# Designing a minibinder against a response regulatory domain

The target is a response regulatory domain-containing protein from Rhodobacterales.

Target sequence: MNVLIVESQDHLGALWQRHLERQGAIVSRATSQEDAIASLYSRDFDVIVLDLVLEQGSALAVSDFASYRRPKARVIFVTNTSFFSDGSIFAHSPNACAFVQSSTPPEDLAAMIEHYAAAR

Starting binder sequence: GKVTIPDPYGNLLAVSRGDLRRFLRQIRAVVNPRDRRAVDEILRKLEAARTPRELAELAVFTLLFIDRVARINPRVARLLDDFKRETRVSQ

The two are predicted to dock like this:
Amino acid sequence: MNVLIVESQDHLGALWQRHLERQGAIVSRATSQEDAIASLYSRDFDVIVLDLVLEQGSALAVSDFASYRRPKARVIFVTNTSFFSDGSIFAHSPNACAFVQSSTPPEDLAAMIEHYAAAR
Amino acid sequence: GKVTIPDPYGNLLAVSRGDLRRFLRQIRAVVNPRDRRAVDEILRKLEAARTPRELAELAVFTLLFIDRVARINPRVARLLDDFKRETRVSQ
């Protein structure tokens, strides 16, 4: 499984990368819109783990570019806010993306990413 | 206070809690019952948001969600265009 992590906080991205690599994923990291788009331009990914708020650039721009250039890649947005405690929001966007909280323990986050990628 | 978030085209939007609340209420009035329930959940989260980061996340999430609704609902598309124009950081 090839994963792109787009996260402005380098320490957090490195933490997620470490846990995903333990599960056999091949991980690339980007910390900005520019870096993420460069990665998406040059190679394929199965899953894009995308922080909803970036310090440089727009998560929406990255998501839009991914849908254009890498339409088979699945996007998982990461948030600090619990938007999905009852799951009602997912009912309105079932086929485009999933959301996970950044507070999720890293090993659980890695398992959720793998499950979402497999649920094609 | 306002938070600044970028749109996909590189424009910066300066959005307050009030701007977002007003926008969501306009959307609520023109969407189906399922989407109205989603809007109500976002509104509830908006009033609970305590930090600028939380407000920014809600604003970005709102744009992501409403952009999808706008693809099939022209009234929502017009409201979204108006919102972006009204909150865009001037040149």
């Amino acid at each position: 499984m090839n994963v792109l992590i787009v996260e402005s906080q380098d320490h957090l991205g490195a933490l997620w990368q470490r846990h995903l690599e333990r599960q056999g994923a091949i991980v690339s990291r980007a910390t900005s819109q520019e870096d993420a788009i460069a990665s998406l331009y040059s190679r394929d990914f199965d899953v894009i783990v995308l922080d909803l708020v970036l310090e440089q650039g727009s998560a929406l721009a990255v998501s839009d570019f991914a849908s254009y250039r890498r339409p088979k890649a699945r996007v998982i947005f990461v948030t600090n806010t619990s938007f999905f405690s009852d799951g009602s929001i997912f009912a309105h966007s079932p086929n485009a993306c999933a959301f996970v909280q950044s507070s999720t323990p890293p090993e659980d986050l890695a398992a959720m990413i793998e499950h979402y990628a497999a649920a094609r | 206070g306002k938070v600044t978030i970028p749109d996909p085209y590189g424009n910066l939007l300066a959005v307050s809690r009030g701007d977002l609340r007003r926008f969501l209420r306009q959307i609520r009035a023109v969407v189906n019952p399922r989407d109205r329930r989603a809007v109500d959940e976002i509104l509830r989260k908006l009033e609970a948001a305590r930090t600028p980061r939380e407000l920014a996340e809600l604003a970005v999430f709102t744009l992501l969600f409403i952009d999808r609704v706008a693809r099939i609902n022209p009234r929502v598309a017009r409201l979204l265009d108006d919102f972006k124009r009204e909150t865009r950081v001037s040149q």

All structures and binding outcomes described here are predicted by computation rather than measured in a laboratory.

## The binder's loop and the faces of helices 2 and 3

Problem: What does P8K, in a loop of the binder, do to the starting design?

Solution: The variant ranks better and becomes the parent, the design on which further mutations are made. Pro8 rests against target Leu60 and Ala61, whereas Lys8 touches Leu60 and Asp64. Binder Arg71 also gains a salt bridge to Asp64, and the backbone of binder Asp7 hydrogen-bonds to target Ser58. A positive charge near an acid and a freer backbone may both help.

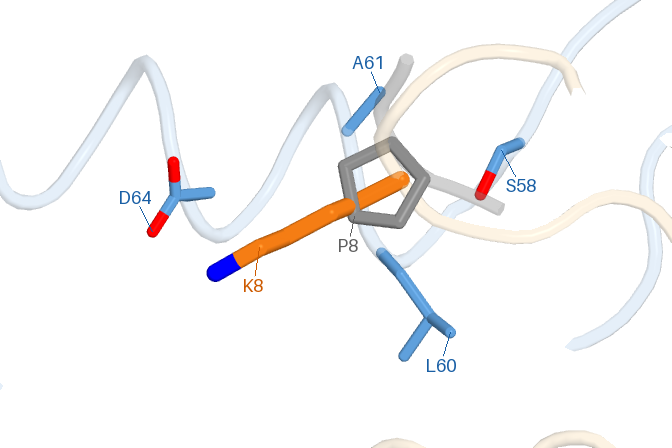
P8K, with the old side chain in gray, the new one in orange, and target Ser58, Leu60, Ala61 and Asp64 in blue. Here and below, any dashes link polar atoms that lie close in one sampled model; a bond that most other predictions lack is treated as absent in the text.

Problem: How does the binder respond to L64V in helix 3?

Solution: It is predicted to bind more weakly, so Leu64 stays. Both side chains contact target Leu60 and Phe77, but with valine, binder Val60 loses its contact with Leu60. The shorter, branched residue probably fills this nonpolar patch less well, and it is generally less suited to a helix.

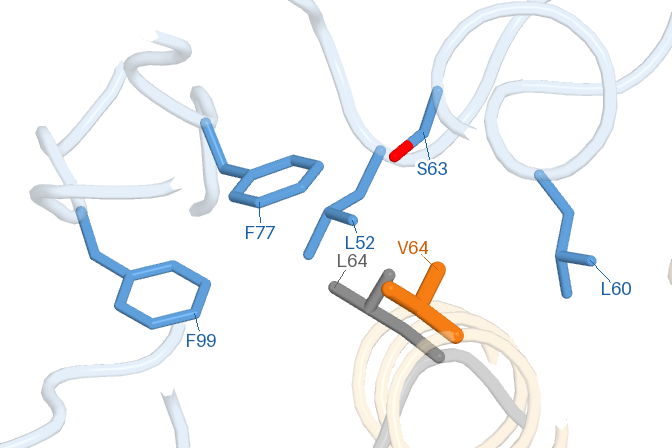
L64V beside target Leu52, Leu60, Ser63, Phe77 and Phe99.

Problem: What follows when E54S removes a negative charge from helix 3?

Solution: The ranking hardly moves, and the parent is kept. Glu54 lies against target Thr81, which serine scarcely reaches. Either that contact is worth little, or small gains elsewhere, such as binder Ala38 meeting target Ile89, offset its loss.

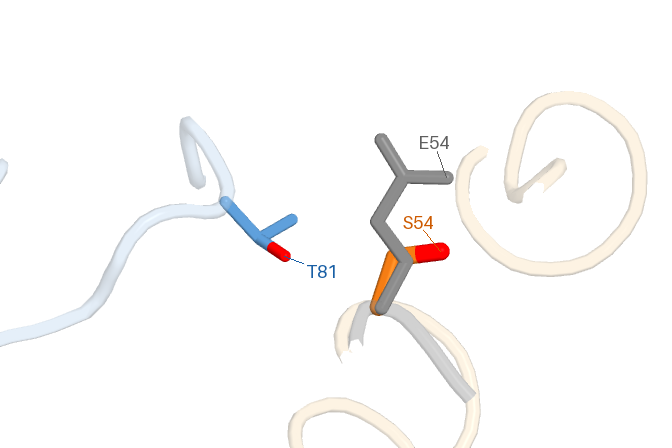
E54S next to target Thr81.

Problem: K45G removes a side chain from helix 2. What is the effect?

Solution: The modelled interface improves, and K45G is carried forward. Lys45 leans on target Phe83, while glycine only grazes it. Further along the helix, binder Arg34, Asp35 and Ala38 gain contacts with target Ala91, His92 and Ser88, respectively. Losing the long side chain may let the helix settle more favorably, although binder Lys8 parts from target Asp64 and binder Leu58 from Phe83.

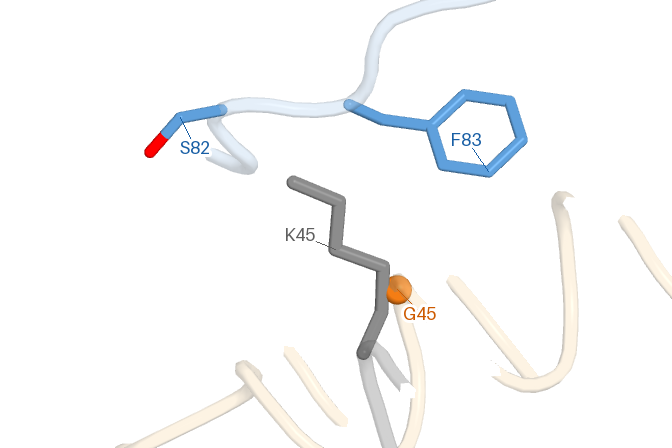
K45G near target Ser82 and Phe83.

Problem: What happens when F61R exchanges an aromatic ring for a charged group in helix 3?

Solution: This variant ranks far worse and is dropped. Phe61 sits among target Phe83, Ile89 and Phe99. With arginine, no reliable bound arrangement is predicted, so there are no new contacts to compare. The likely cause is the cost of burying a charge among nonpolar side chains.

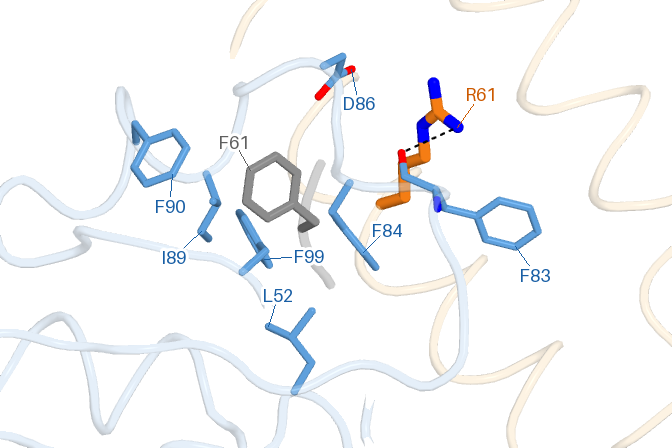
F61R with target residues including Leu52, Phe83, Ile89 and Phe99.

Problem: Does A38G, in helix 2, change the ranking?

Solution: It makes no clear difference, and Ala38 remains. Alanine touches target Ser88 and Ile89, and its backbone hydrogen-bonds to Ser88. Glycine is almost out of reach of both, and binder Glu41 loses its own bond to Ser88. These contacts seem dispensable here, perhaps because binder Leu58 regains target Phe83.

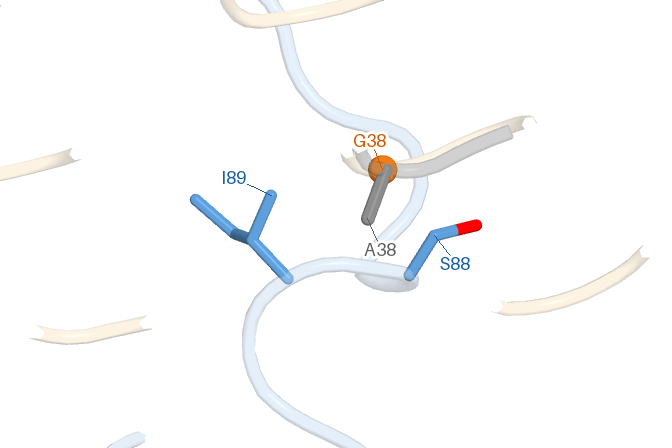
A38G alongside target Ser88 and Ile89.

## Polar and nonpolar positions along helix 3

Problem: E57N puts a shorter, neutral side chain in helix 3. How does it fare?

Solution: The modelled interface deteriorates, so the parent keeps Glu57. Despite lying near the negative target Asp51, glutamate contacts target Leu52 and Val53 and hydrogen-bonds to Thr79, Thr81 and the backbone of Asn80 and Thr81. Asparagine bonds only to Thr79 and Asn80, and binder Arg53 loses its salt bridge to Asp51. Glutamate's reach apparently outweighs any repulsion.

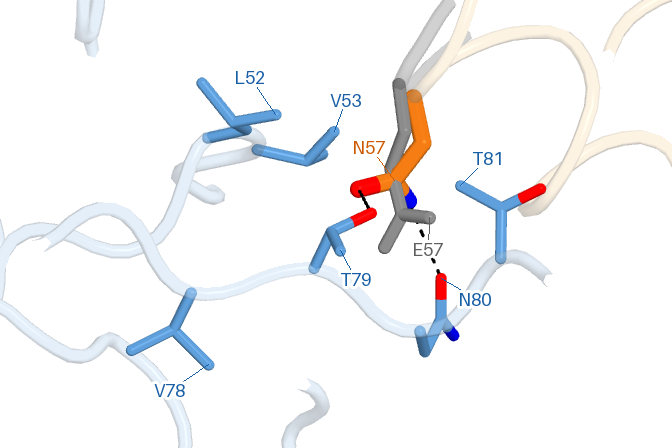
E57N with target Leu52, Val53, Thr79, Asn80 and Thr81.

Problem: What does L64P do in the same helix?

Solution: Predicted binding is much weaker, and the mutation is set aside. Leu64 contacts target Phe77 in the parent, but the proline variant cannot be placed on the target with confidence. Proline lacks both leucine's reach and the backbone hydrogen used in helical bonding, so it may distort the helix where it meets the nonpolar patch.

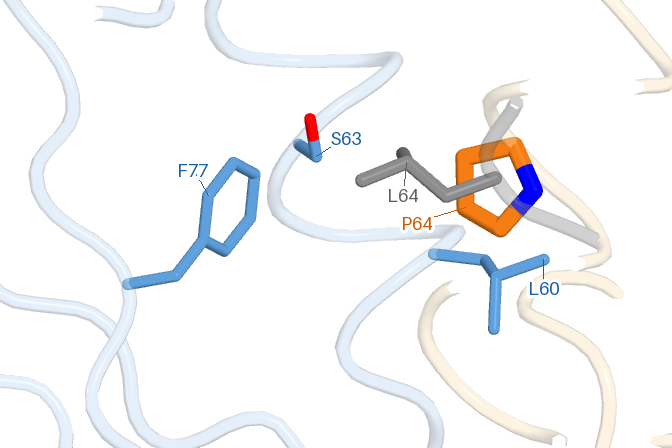
The L64P variant laid onto the parent's pose, with target Leu60, Ser63 and Phe77.

Problem: How does I72L, a swap between isomers further along helix 3, compare with the parent?

Solution: The two rank about equally, and Ile72 is retained. Isoleucine lies against target His92, while leucine only brushes it. This particular contact appears to contribute little.

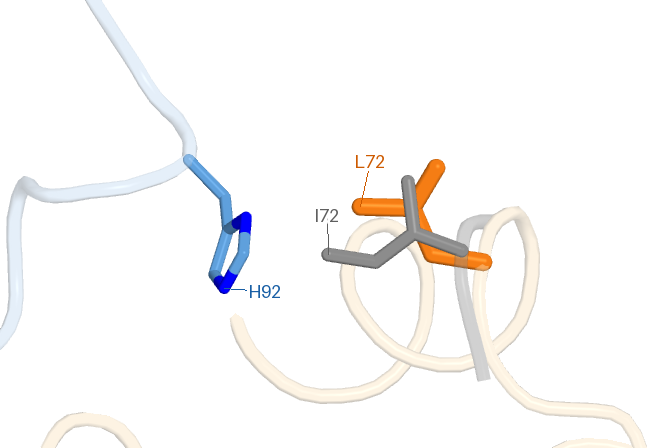
I72L beside target His92.

Problem: R68P replaces an arginine of helix 3 with proline. What results?

Solution: The variant is predicted to bind more tightly and becomes the parent. Arg68 hydrogen-bonds to target Ser67 and touches His92, and proline keeps only the His92 contact. Binder Ile42 now meets target Ile89, while a few other contacts lapse. A compact residue may let the helices sit differently, but the contacts do not clearly explain the gain.

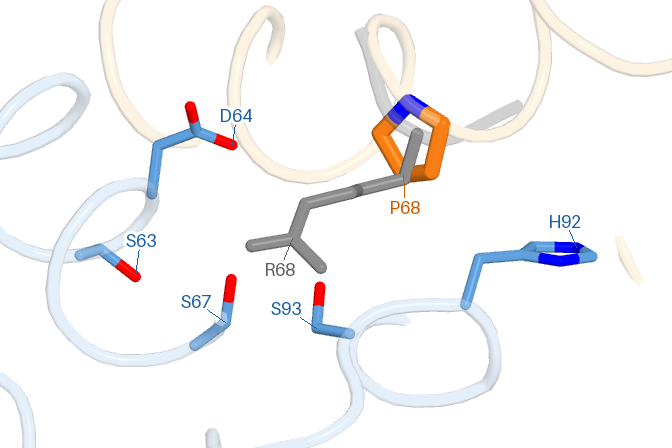
R68P near target Ser63, Asp64, Ser67, His92 and Ser93.

## Helix 2 and the target's loops

Problem: What comes of reversing a charge in helix 2 with D35K?

Solution: The design ranks far worse, so Asp35 stays. Aspartate both touches and hydrogen-bonds to target His92, whereas lysine touches it without the bond. Binder Glu41 also loses its hold on target Phe83 and Ser85. A new salt bridge from binder Lys8 to target Asp64 does not compensate, which suggests that an acceptor facing His92 helps anchor helix 2.

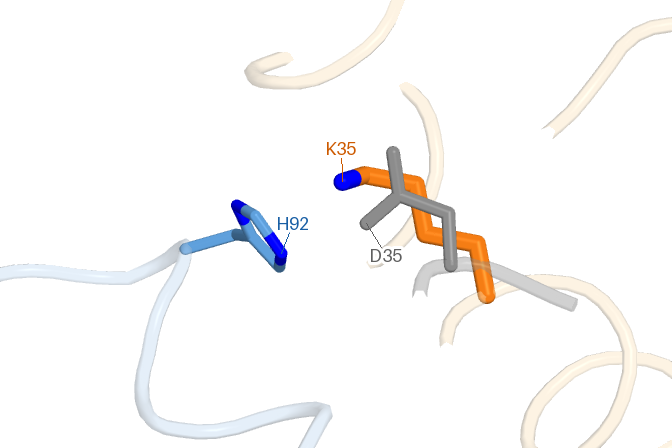
D35K next to target His92.

Problem: G45V adds a branched side chain to helix 2. How does the interface respond?

Solution: It deteriorates in the model, and glycine is kept. Where Gly45 grazes target Phe83, valine makes only glancing contact with Thr81 and Ser82, and binder Glu41 loses hydrogen bonds to target Ser85 and the Asp86 backbone. Since lysine also ranks below glycine, bulk here probably hinders the seating of helix 2.

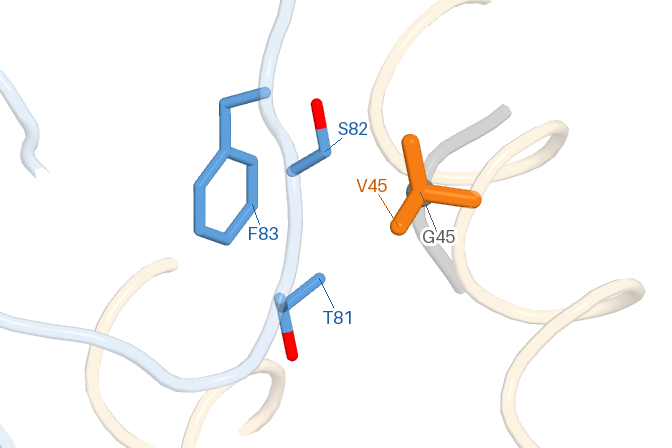
G45V with target Thr81, Ser82 and Phe83.

## The nonpolar center

Problem: What is the effect of enlarging the ring in helix 3 with F61W?

Solution: Predicted binding is essentially unchanged, and the parent stands. Tryptophan keeps phenylalanine's contacts with target Leu52, Ile89 and Phe99, and trades Thr79 and Phe83 for Phe77 and Phe90. The site seems to accept a larger ring without rewarding it.

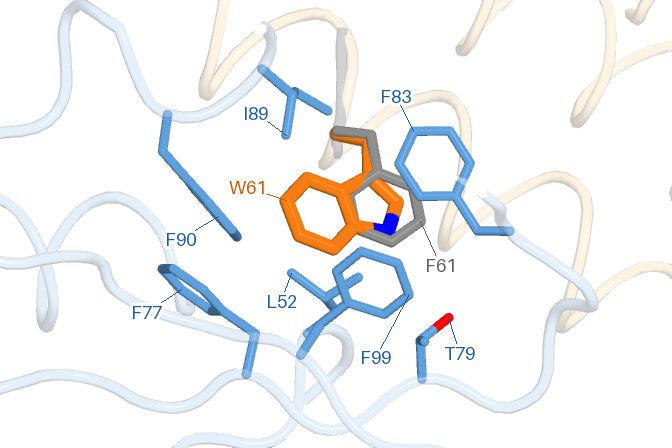
F61W among target Leu52, Phe77, Phe83, Ile89, Phe90 and Phe99.

Problem: What is the effect of shrinking the same side chain with F61V?

Solution: This variant ranks better and takes over as the parent. Valine gives up target Thr79 and Phe83 but still reaches Leu52, Ile89 and Phe99. Binder Glu41 gains contact with Ile89 and a hydrogen bond to the backbone of target Ser85, and binder Lys8 returns to target Asp64. Taken with arginine and tryptophan, this suggests that the position needs nonpolar character, and that a small residue lets other parts of the binder fit more closely.

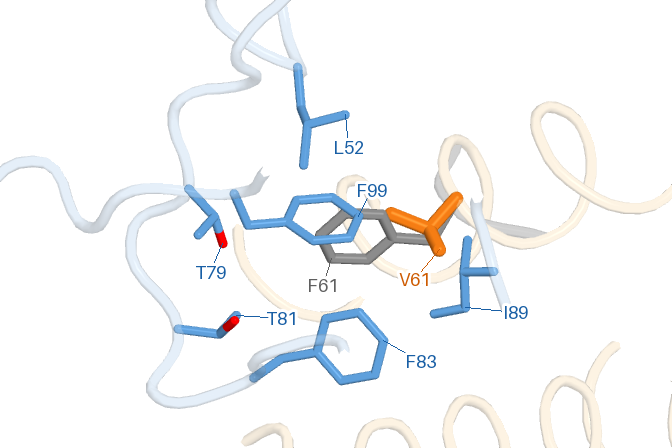
F61V among target Leu52, Thr79, Phe83, Ile89 and Phe99.

## The rim of the interface

Problem: Does K8R, which exchanges one positive residue for another in the binder's loop, alter predicted binding?

Solution: Not appreciably, so Lys8 remains. Both residues form a salt bridge with target Asp64 and lie against Leu60, although arginine packs less against Asp64. Either long, positive side chain seems able to serve.

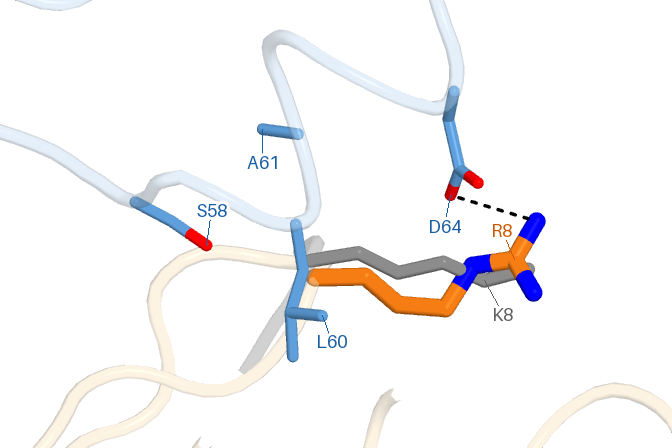
K8R beside target Ser58, Leu60, Ala61 and Asp64.

Problem: How does P6L, in the binder's first strand, fare?

Solution: It ranks level with the parent and is not adopted. Pro6 rests on target Ser58, while leucine touches Gly57 and hydrogen-bonds to Ser58 through its own backbone. Binder Glu41 meanwhile loses its contact with target Ile89 and its bond to the Ser85 backbone, so gains and losses may cancel.

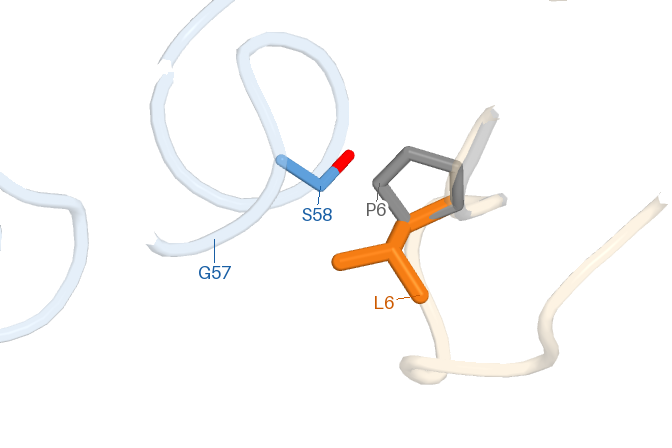
P6L near target Gly57 and Ser58.

Problem: What happens when E54G removes a side chain from helix 3?

Solution: The ranking holds steady, and Glu54 is kept. Its contact with target Thr81 all but disappears with glycine, while binder Glu57 gains a hydrogen bond to that threonine. As with serine, the result suggests that little depends on this side chain.

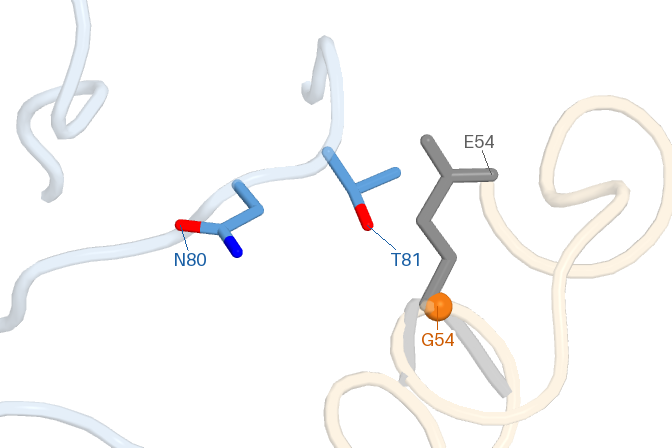
E54G with target Asn80 and Thr81.

## What the target wants from a binder

The best design carries P8K, K45G, F61V and R68P. It ranks far better than the start, and its interface is predicted with confidence.

Final binder sequence: GKVTIPDKYGNLLAVSRGDLRRFLRQIRAVVNPRDRRAVDEILRGLEAARTPRELAELAVVTLLFIDPVARINPRVARLLDDFKRETRVSQ

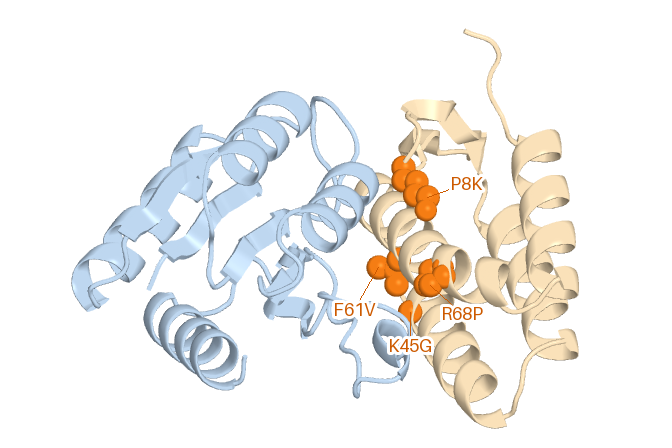
The whole final complex, with the target in pale blue, the binder in pale orange and the side chains that differ from the start as orange spheres.

The predictions favor a nonpolar face on helix 3 against target Leu52, Leu60, Phe77, Ile89 and Phe99. At binder position 61, valine does best among the residues tried, aromatic rings are tolerated and arginine should be avoided. Position 64 prefers leucine to valine and strongly disfavors proline. The effect of proline depends on its place, since at position 68 it ranks above arginine.

Around this center, the models favor particular polar partners: binder Asp35 to bond with target His92, binder Glu57 to reach target Thr79, Asn80 and Thr81, and lysine or arginine at binder position 8 beside target Asp64. Lysine at 35 and asparagine at 57 are both predicted to weaken binding, the former greatly.

Binder position 45, facing the target loop around Phe83, does best as glycine, so bulk is better avoided there. Binder positions 6, 38, 54 and 72 tolerate the substitutions tried and appear to offer the most freedom.